# Binder design review: a Pedobacter short chain dehydrogenase

Target sequence: MTLEKNTLAVVLNGSSLQGITAAKNLIHQYNRVLLVGHDRTELKAAMTEIAKQCPADKILYVEADLTRKSELAKLICLVKDKFGGADYVENCMQIEDATALAAFQTALKAFEEAALNSLQLA

Starting minibinder, 94 residues: NFDLLDELKENFYEYGLKISDELFKLIKFIISMFKLGGDDDDDEDDFVEIFEEKLKDFAKDEYGDSEYSEEYEEFREEQVDLFREILRQVRESQ

Computed backbone of the complex, before any changes:
């Protein structure tokens, strides 16, 4: 409703094939795209690949083990502190264990409620 | 019934500081993520560290980098202890 602001899309497991594919679409929709994953080398490679299609300053990355609740909490703090919040979250985590998947999906819901600027009333 | 989280908020008011609604929401989020873990003590220190860093950031907003107060440092340590107790009670209240 208000004026356009600097917008952020966050891609969880952003160095995966699914994550890179999503980020390539998201760089056309958001001012910045933040890739999150557990391997810095893979994140740098993903960032380099995506940056072939956009200015390099649109792609950022952060290393985090997203299977740990404390690291999701740290990510929220980073997103709030550096960006004021996120405008979109793309979940590209692939978790095969059903119990672990359910636990992650519950944590992801809490993460989205904390991170998304979409606290604007519907 | 009195809540340790309400006590934390009251301690800031008694110290003369305004805790923003956004910071308080973040504190609640940190606690809620800890609840979702249901894990043993291994994660407690990580969550306490997150809270402590937010209080250090609060000090930077209030005093700047070069004017860090020893009085605030003592206050911060007390709130960190209270936060740890909050996390422990969350685990016990399953």
């Amino acid at each position: 409703m208000t004026l356009e602001k600097n917008t952020l899309a966050v891609v969880l497991n952003g160095s995966s094939l699914q994550g890179i594919t999503a980020a390539k679409n998201l760089i056309h929709q958001y001012n910045r795209v933040l890739l999150v994953g557990h391997d810095r080398t893979e994140l740098k490679a993903a960032m380099t690949e995506i940056a072939k299609q956009c200015p390099a300053d649109k792609i950022l990355y952060v290393e985090a083990d997203l299977t740990r609740k404390s690291e999701l909490a740290k990510l929220i703090c980073l997103v709030k502190d550096k960006f004021g919040g996120a405008d979109y979250v793309e979940n590209c985590m692939q978790i095969e264990d059903a119990t672990a998947l359910a636990a992650f999906q519950t944590a992801l819901k809490a993460f989205e409620e904390a991170a998304l600027n979409s606290l604007q009333l519907a | 019934n009195f809540d340790l989280l309400d006590e934390l908020k009251e301690n800031f008011y008694e110290y003369g500081l305004k805790i923003s609604d956004e910071l308080f929401k973040l504190i609640k989020f940190i606690i809620s993520m800890f609840k979702l873990g249901g894990d043993d003590d291994d994660d407690e220190d990580d969550f306490v560290e997150i809270f402590e860093e937010k209080l250090k950031d609060f000090a930077k907003d209030e005093y700047g980098d070069s004017e860090y107060s020893e009085e605030y440092e003592e206050f911060r340590e007390e709130q960190v202890d209270l936060f740890r107790e909050i996390l422990r009670q969350v685990r016990e209240s399953q």

The site on this Pedobacter short chain dehydrogenase spans two helical stretches. One follows the loop residue Arg68 and runs from Lys69 to Asp81, mixing charged and nonpolar side chains. The other is rich in alanine and includes Phe111. The binder meets them mainly with its second and third helices.

All structures and binding effects here are computed, not measured. Each candidate carries mutations in the binder and is compared with the template, the best design so far.

## The central patch and its borders

The first candidate combines Phe29Tyr, Met33Leu, Asp43Trp and Ile50Gln. Phe29 rests on target Ala73, Ile76, Ala110, Phe111 and Ala114, and Met33 on target Lys69, Leu72 and Ala73. Asp43 pairs with target Arg68, while Ile50 meets target Ser70, Ala73 and Lys74. The candidate is predicted to underperform the template by far. No reliable pose emerges. Adding polar groups to nonpolar contacts while removing a salt bridge may be responsible, but no single mutation can be blamed.

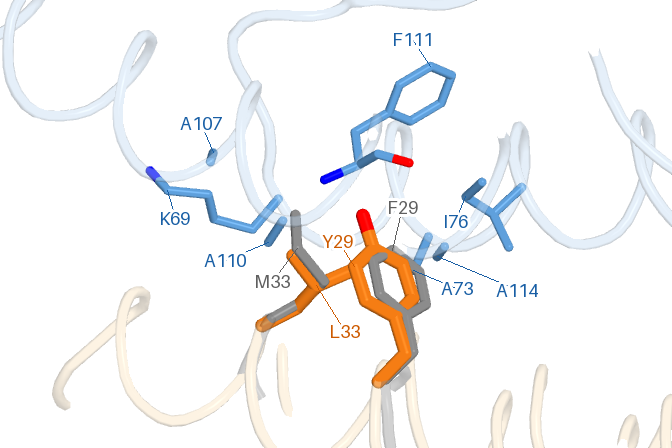
Phe29Tyr and Met33Leu, laid onto the earlier pose near target Ala73, Ile76 and Phe111, with old side chains gray, new ones orange and target residues blue. Only one of the repeated predictions is pictured each time, with dashes for its possible hydrogen bonds; some don't hold up in repeat predictions, and the text doesn't count them.

Next come Lys28Ile, Leu36Lys, Ile50Val and Lys54Leu. Lys28 has no steady contact, Leu36 touches target Thr106 and Ala107, Ile50 sits as above, and Lys54 lies on target Cys77 and pairs with Asp81. Predicted binding improves, and all four mutations enter the template. In a shifted pose, Ile28 packs against target Ala114, Ser118 and Leu121, and Lys36 pairs with target Glu113. Val50 keeps target Ser70 and Lys74, while Leu54 loses contact. Binder Phe2 and Phe24 also reach target Leu121. This broader nonpolar coverage plausibly drives the gain, though no mutation is isolated.

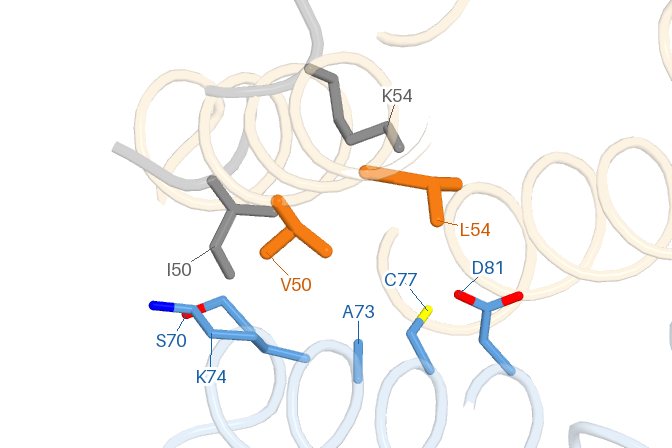
Ile50Val and Lys54Leu near target Ser70, Lys74, Cys77 and Asp81.

Phe2Leu, Lys25Glu, Phe29Ile and Phe47Tyr follow. Phe2 touches target Leu121, Lys25 target Phe111 and Ala115, and Phe47 target Lys69 and Ser70, while Phe29 bridges both target helices. In predicted binding, this is a large step backward. The pose moves: Leu2 loses contact, Glu25 only grazes target Lys80, and Ile29 meets just target Ile76 and Lys80. Tyr47 keeps the old partners, but binder Phe24 leaves target Ser118 and Leu121. Weaker coverage of the alanine-rich helix is a likely cause.

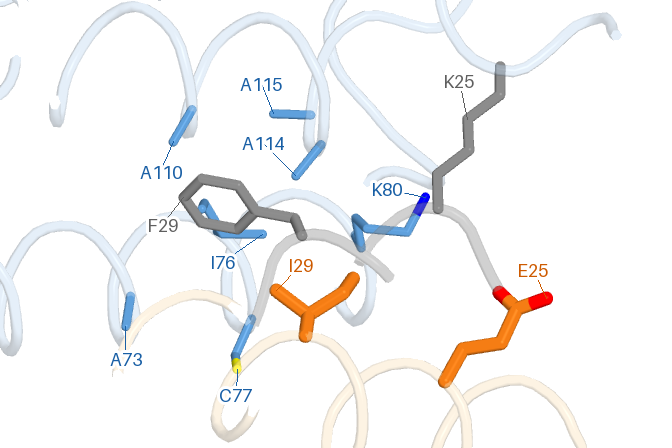
Phe29Ile and Lys25Glu near target Ile76, Lys80, Ala110 and Ala115.

## The charged edges and outlying positions

Asp42Glu lengthens a loop residue that only brushes target Lys69. The binder is predicted to perform like the template, which stays. Glu42 forms a salt bridge with target Arg68 and hydrogen bonds to Ser70 and the backbone of Lys69 and Ser70. Such polar contacts may barely repay the cost of displacing water and ordering a loop.

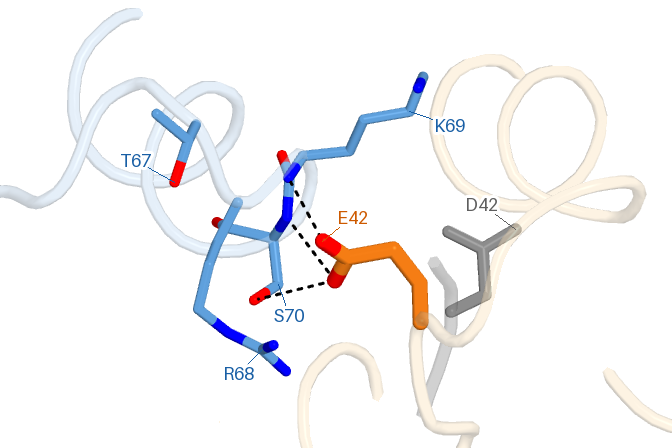
Asp42Glu near target Arg68, Lys69 and Ser70.

Leu26Lys replaces a side chain lying against target Cys77, Asp81 and Phe111. Computed binding improves, and this candidate becomes the template. Lys26 still packs against target Cys77 and adds a salt bridge to Asp81, restoring a pairing lost with binder Lys54. Lysine probably suits this boundary by offering both a hydrocarbon stem and a charged tip. Elsewhere, binder Lys9 gains a hydrogen bond to the backbone of target Leu121, while binder Lys36 loses its bridge to target Glu113.

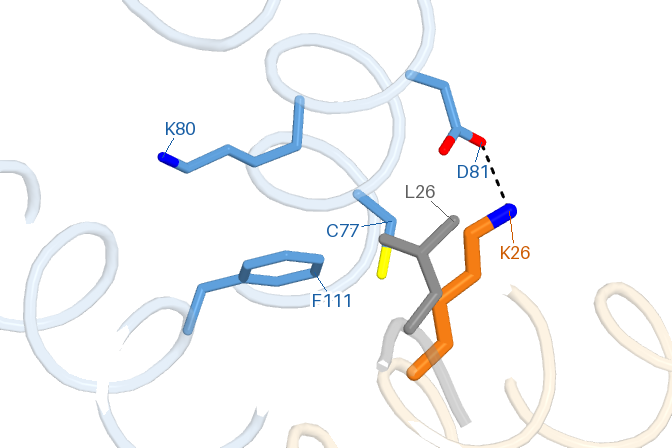
Leu26Lys near target Cys77, Lys80, Asp81 and Phe111.

Asp41Gly, Asp42Glu, Ser66Val and Glu73Lys alter binder positions with no steady target contact in this template. For predicted binding, the set is neither a gain nor a loss, and it is not kept. The new residues also stay clear of the target, which probably explains the indifference.

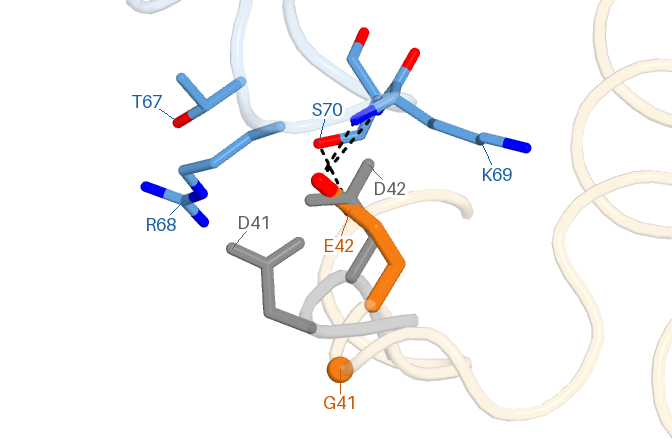
Asp42Glu and Asp41Gly, with target Arg68, Lys69 and Ser70.

Gln89Glu changes a residue in the binder's fourth helix, away from the interface. The candidate is expected to match the template and is set aside. Glu89 makes no contact either, so its charge is probably too remote to matter.

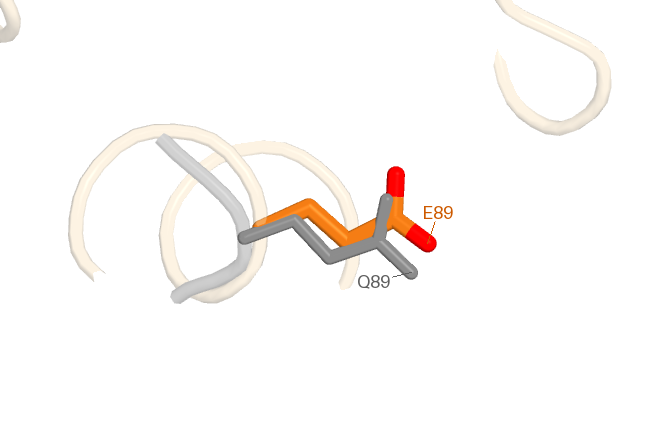
Gln89Glu, with no target residue close enough to draw.

Ile27Thr affects a second-helix residue that has no lasting contact with the target. Predicted binding is reduced. Thr27 makes no contact either, and binder Lys9 and Lys25 even gain packing against target Ala122 and Phe111, respectively, so the contacts do not explain the loss. Isoleucine may support the binder's own fold better than the smaller, polar threonine.

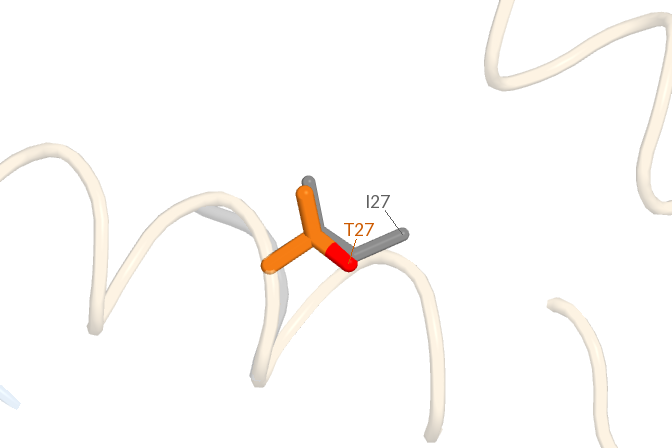
Ile27Thr, with no target residue within drawing range.

The next candidate carries Lys9Met, Lys26Arg, Lys36Glu and Glu53Asp. Lys9 bonds to the backbone of target Leu121, Lys26 pairs with target Asp81, Lys36 grazes target Ala110, and Glu53 packs and pairs with target Lys74. The modelled result is a major step back from the template. Met9 cannot make the side-chain hydrogen bond, and Glu36 only skims target Lys69. Arg26 and Asp53 preserve their salt bridges, although Asp53 loses the packing. The lost contacts may contribute, and arginine at 26 cannot be judged separately.

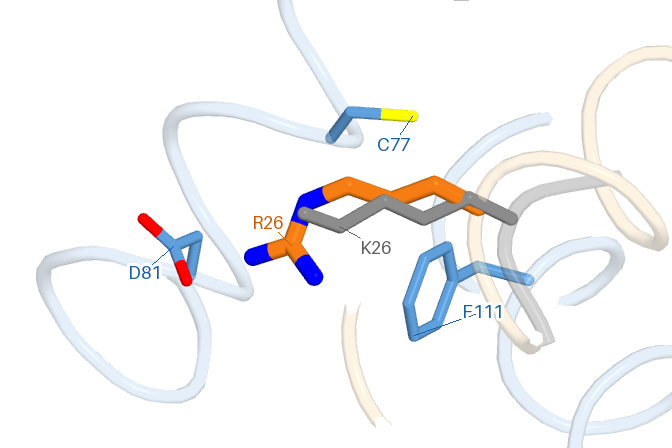
Lys26Arg near target Cys77, Asp81 and Phe111.

Asp42Glu returns alone, on a template where Asp42 has no steady partner. The binder is again predicted to perform like the template, and the mutation is left out. Glu42 now barely reaches target Arg68, suggesting that this loop position is a poor anchor.

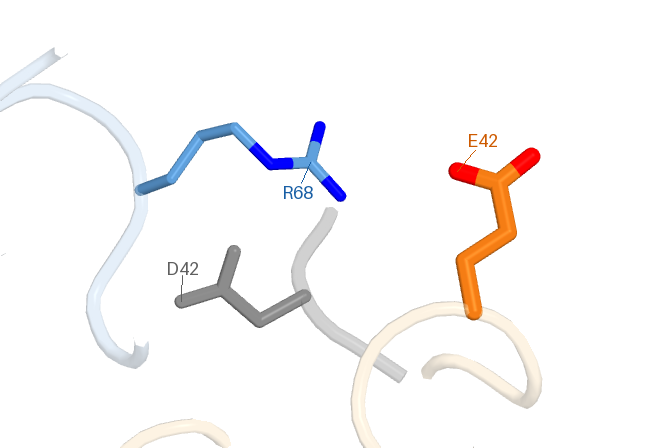
Asp42Glu near target Arg68, with the old binder laid onto the new pose.

## The Leu121 end and the central patch

Leu5Ile changes a first-helix residue in slight contact with target Leu121. Predicted binding is essentially unchanged, so the template stands. Ile5 loses that contact, which presumably contributes little.

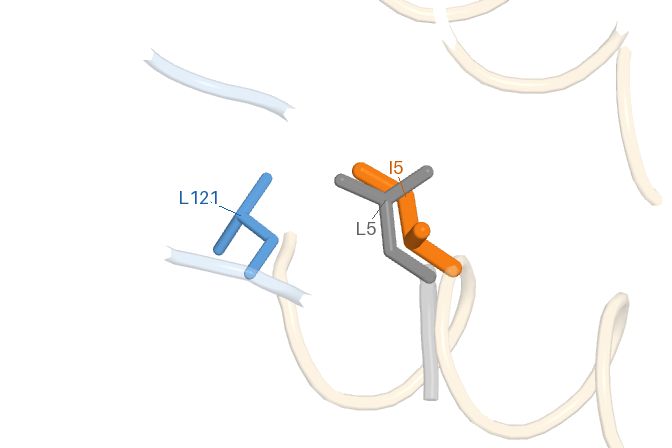
Leu5Ile near target Leu121.

Phe24Leu, Phe29Val, Lys36Trp and Asp42Arg come together. Phe24 covers target Ser118 and Leu121, and Phe29 spans target Ala73, Ile76, Cys77, Ala110 and Phe111. Lys36 grazes target Ala110, and Asp42 is free. In terms of predicted binding, this is a step backward. The pose shifts, Leu24 loses contact, and Val29 retains only target Ile76. Trp36 makes a backbone hydrogen bond to target Lys69, and Arg42 lies against target Arg68. These additions apparently cannot offset the lost aromatic packing.

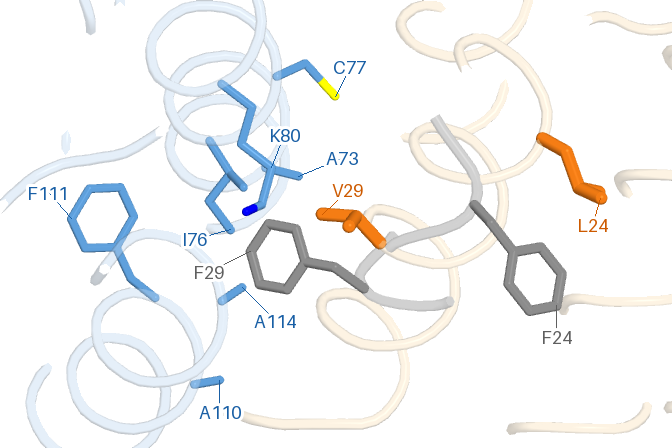
Phe29Val and Phe24Leu, with target Ala73, Ile76, Ala110 and Phe111.

Another candidate joins Ile28Tyr, Asp46Asn, Phe47Thr and Glu53Tyr. Ile28 sits on target Ala114 and Ser118, and Phe47 on target Lys69 and Ser70. Asp46 and Glu53 pair with target Arg68 and Lys74, respectively. The binder is predicted to fall far short of the template. Its placement is too uncertain to assign contacts. Removing both acids, shrinking position 47 and crowding position 28 could each contribute.

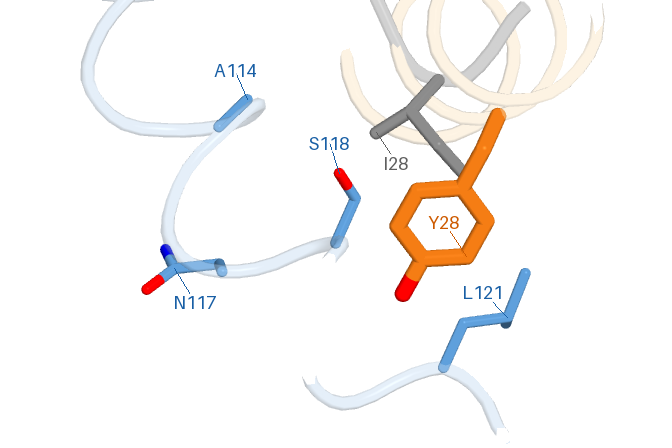
Ile28Tyr near target Ala114, Asn117, Ser118 and Leu121.

Phe2Tyr, Lys25Gln, Phe29Thr and Asp46Ser alter residues that touch target Leu121, Ala115, the central patch and Arg68, respectively. Computed binding is greatly reduced. The binder shifts, leaving Tyr2 and Gln25 without steady partners and Thr29 barely reaching target Ile76 and Lys80. Ser46 trades the salt bridge for a hydrogen bond to target Arg68. Binder Lys9 and Phe24 also release target Leu121. As with isoleucine and valine, a smaller residue at 29 accompanies a displaced pose, suggesting that the ring helps seat the binder.

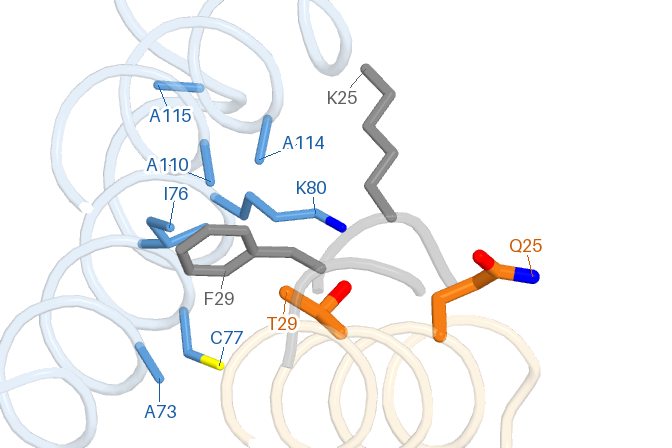
Phe29Thr and Lys25Gln near target Ile76, Lys80, Ala110 and Ala115.

## The binder loop and the Ala73 surface

Gly38Leu adds a side chain at a loop position that makes no steady contact. It is predicted to be neither a gain nor a loss and is not adopted. Leu38 finds no target partner, so its bulk probably goes unused.

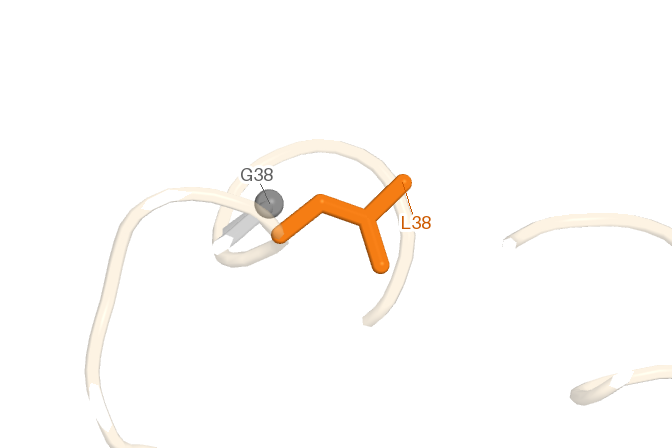
Gly38Leu, with no target residue near enough to show.

Ile30Met replaces a residue that just brushes target Ala73. The candidate is expected to perform like the template, which is retained. Met30 packs more fully against target Ala73, but that small surface may offer little extra burial.

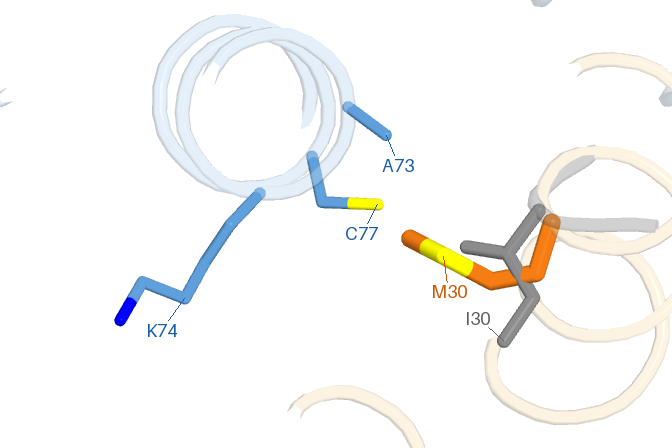
Ile30Met near target Ala73, Lys74 and Cys77.

## What this target wants from a binder

The best design carries Leu26Lys, Lys28Ile, Leu36Lys, Ile50Val and Lys54Leu. It is predicted to bind far better than the start, with a confidently modelled interface.

Final sequence: NFDLLDELKENFYEYGLKISDELFKKIIFIISMFKKGGDDDDDEDDFVEVFEELLKDFAKDEYGDSEYSEEYEEFREEQVDLFREILRQVRESQ

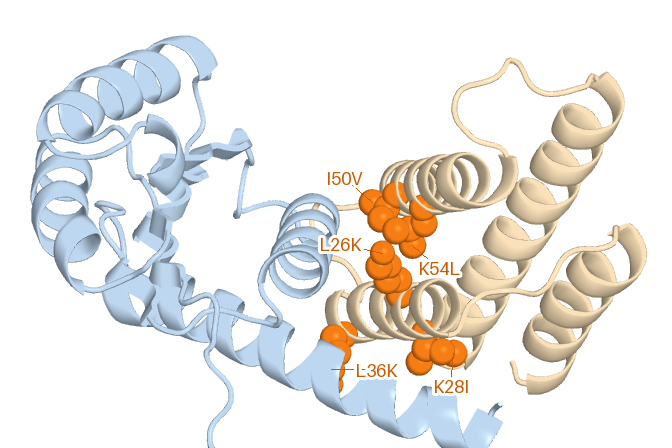
The final complex, with the target pale blue, the binder pale orange and side chains that differ from the start as orange spheres.

The predictions favor nonpolar coverage across both target helices. Binder Phe29 occupies the center, around target Ile76 and Phe111, with Met33 beside it on target Leu72, Ala73 and Ala107. Binder Ile28, Phe24 and Phe2 extend that coverage over target Ala114, Ser118 and Leu121, supported by the stem of Lys25 on target Ala115. Binder Phe47 and Val50 pack around target Ser70.

At the edges, the predictions favor complementary polar groups: binder Lys26 for target Asp81, Asp46 for target Arg68, Glu53 for target Lys74, and Lys9 for the backbone of target Leu121. Only Lys26 is supported by a mutation made alone.

They argue against replacing Phe29, shrinking the rings near target Leu121 or neutralizing binder Asp46 and Glu53, although those changes always come with others. Binder Ile27 is worth keeping despite its lack of target contact. The changes tried alone at binder positions 5, 30, 38, 42 and 89 offer no predicted benefit, even where they add contacts.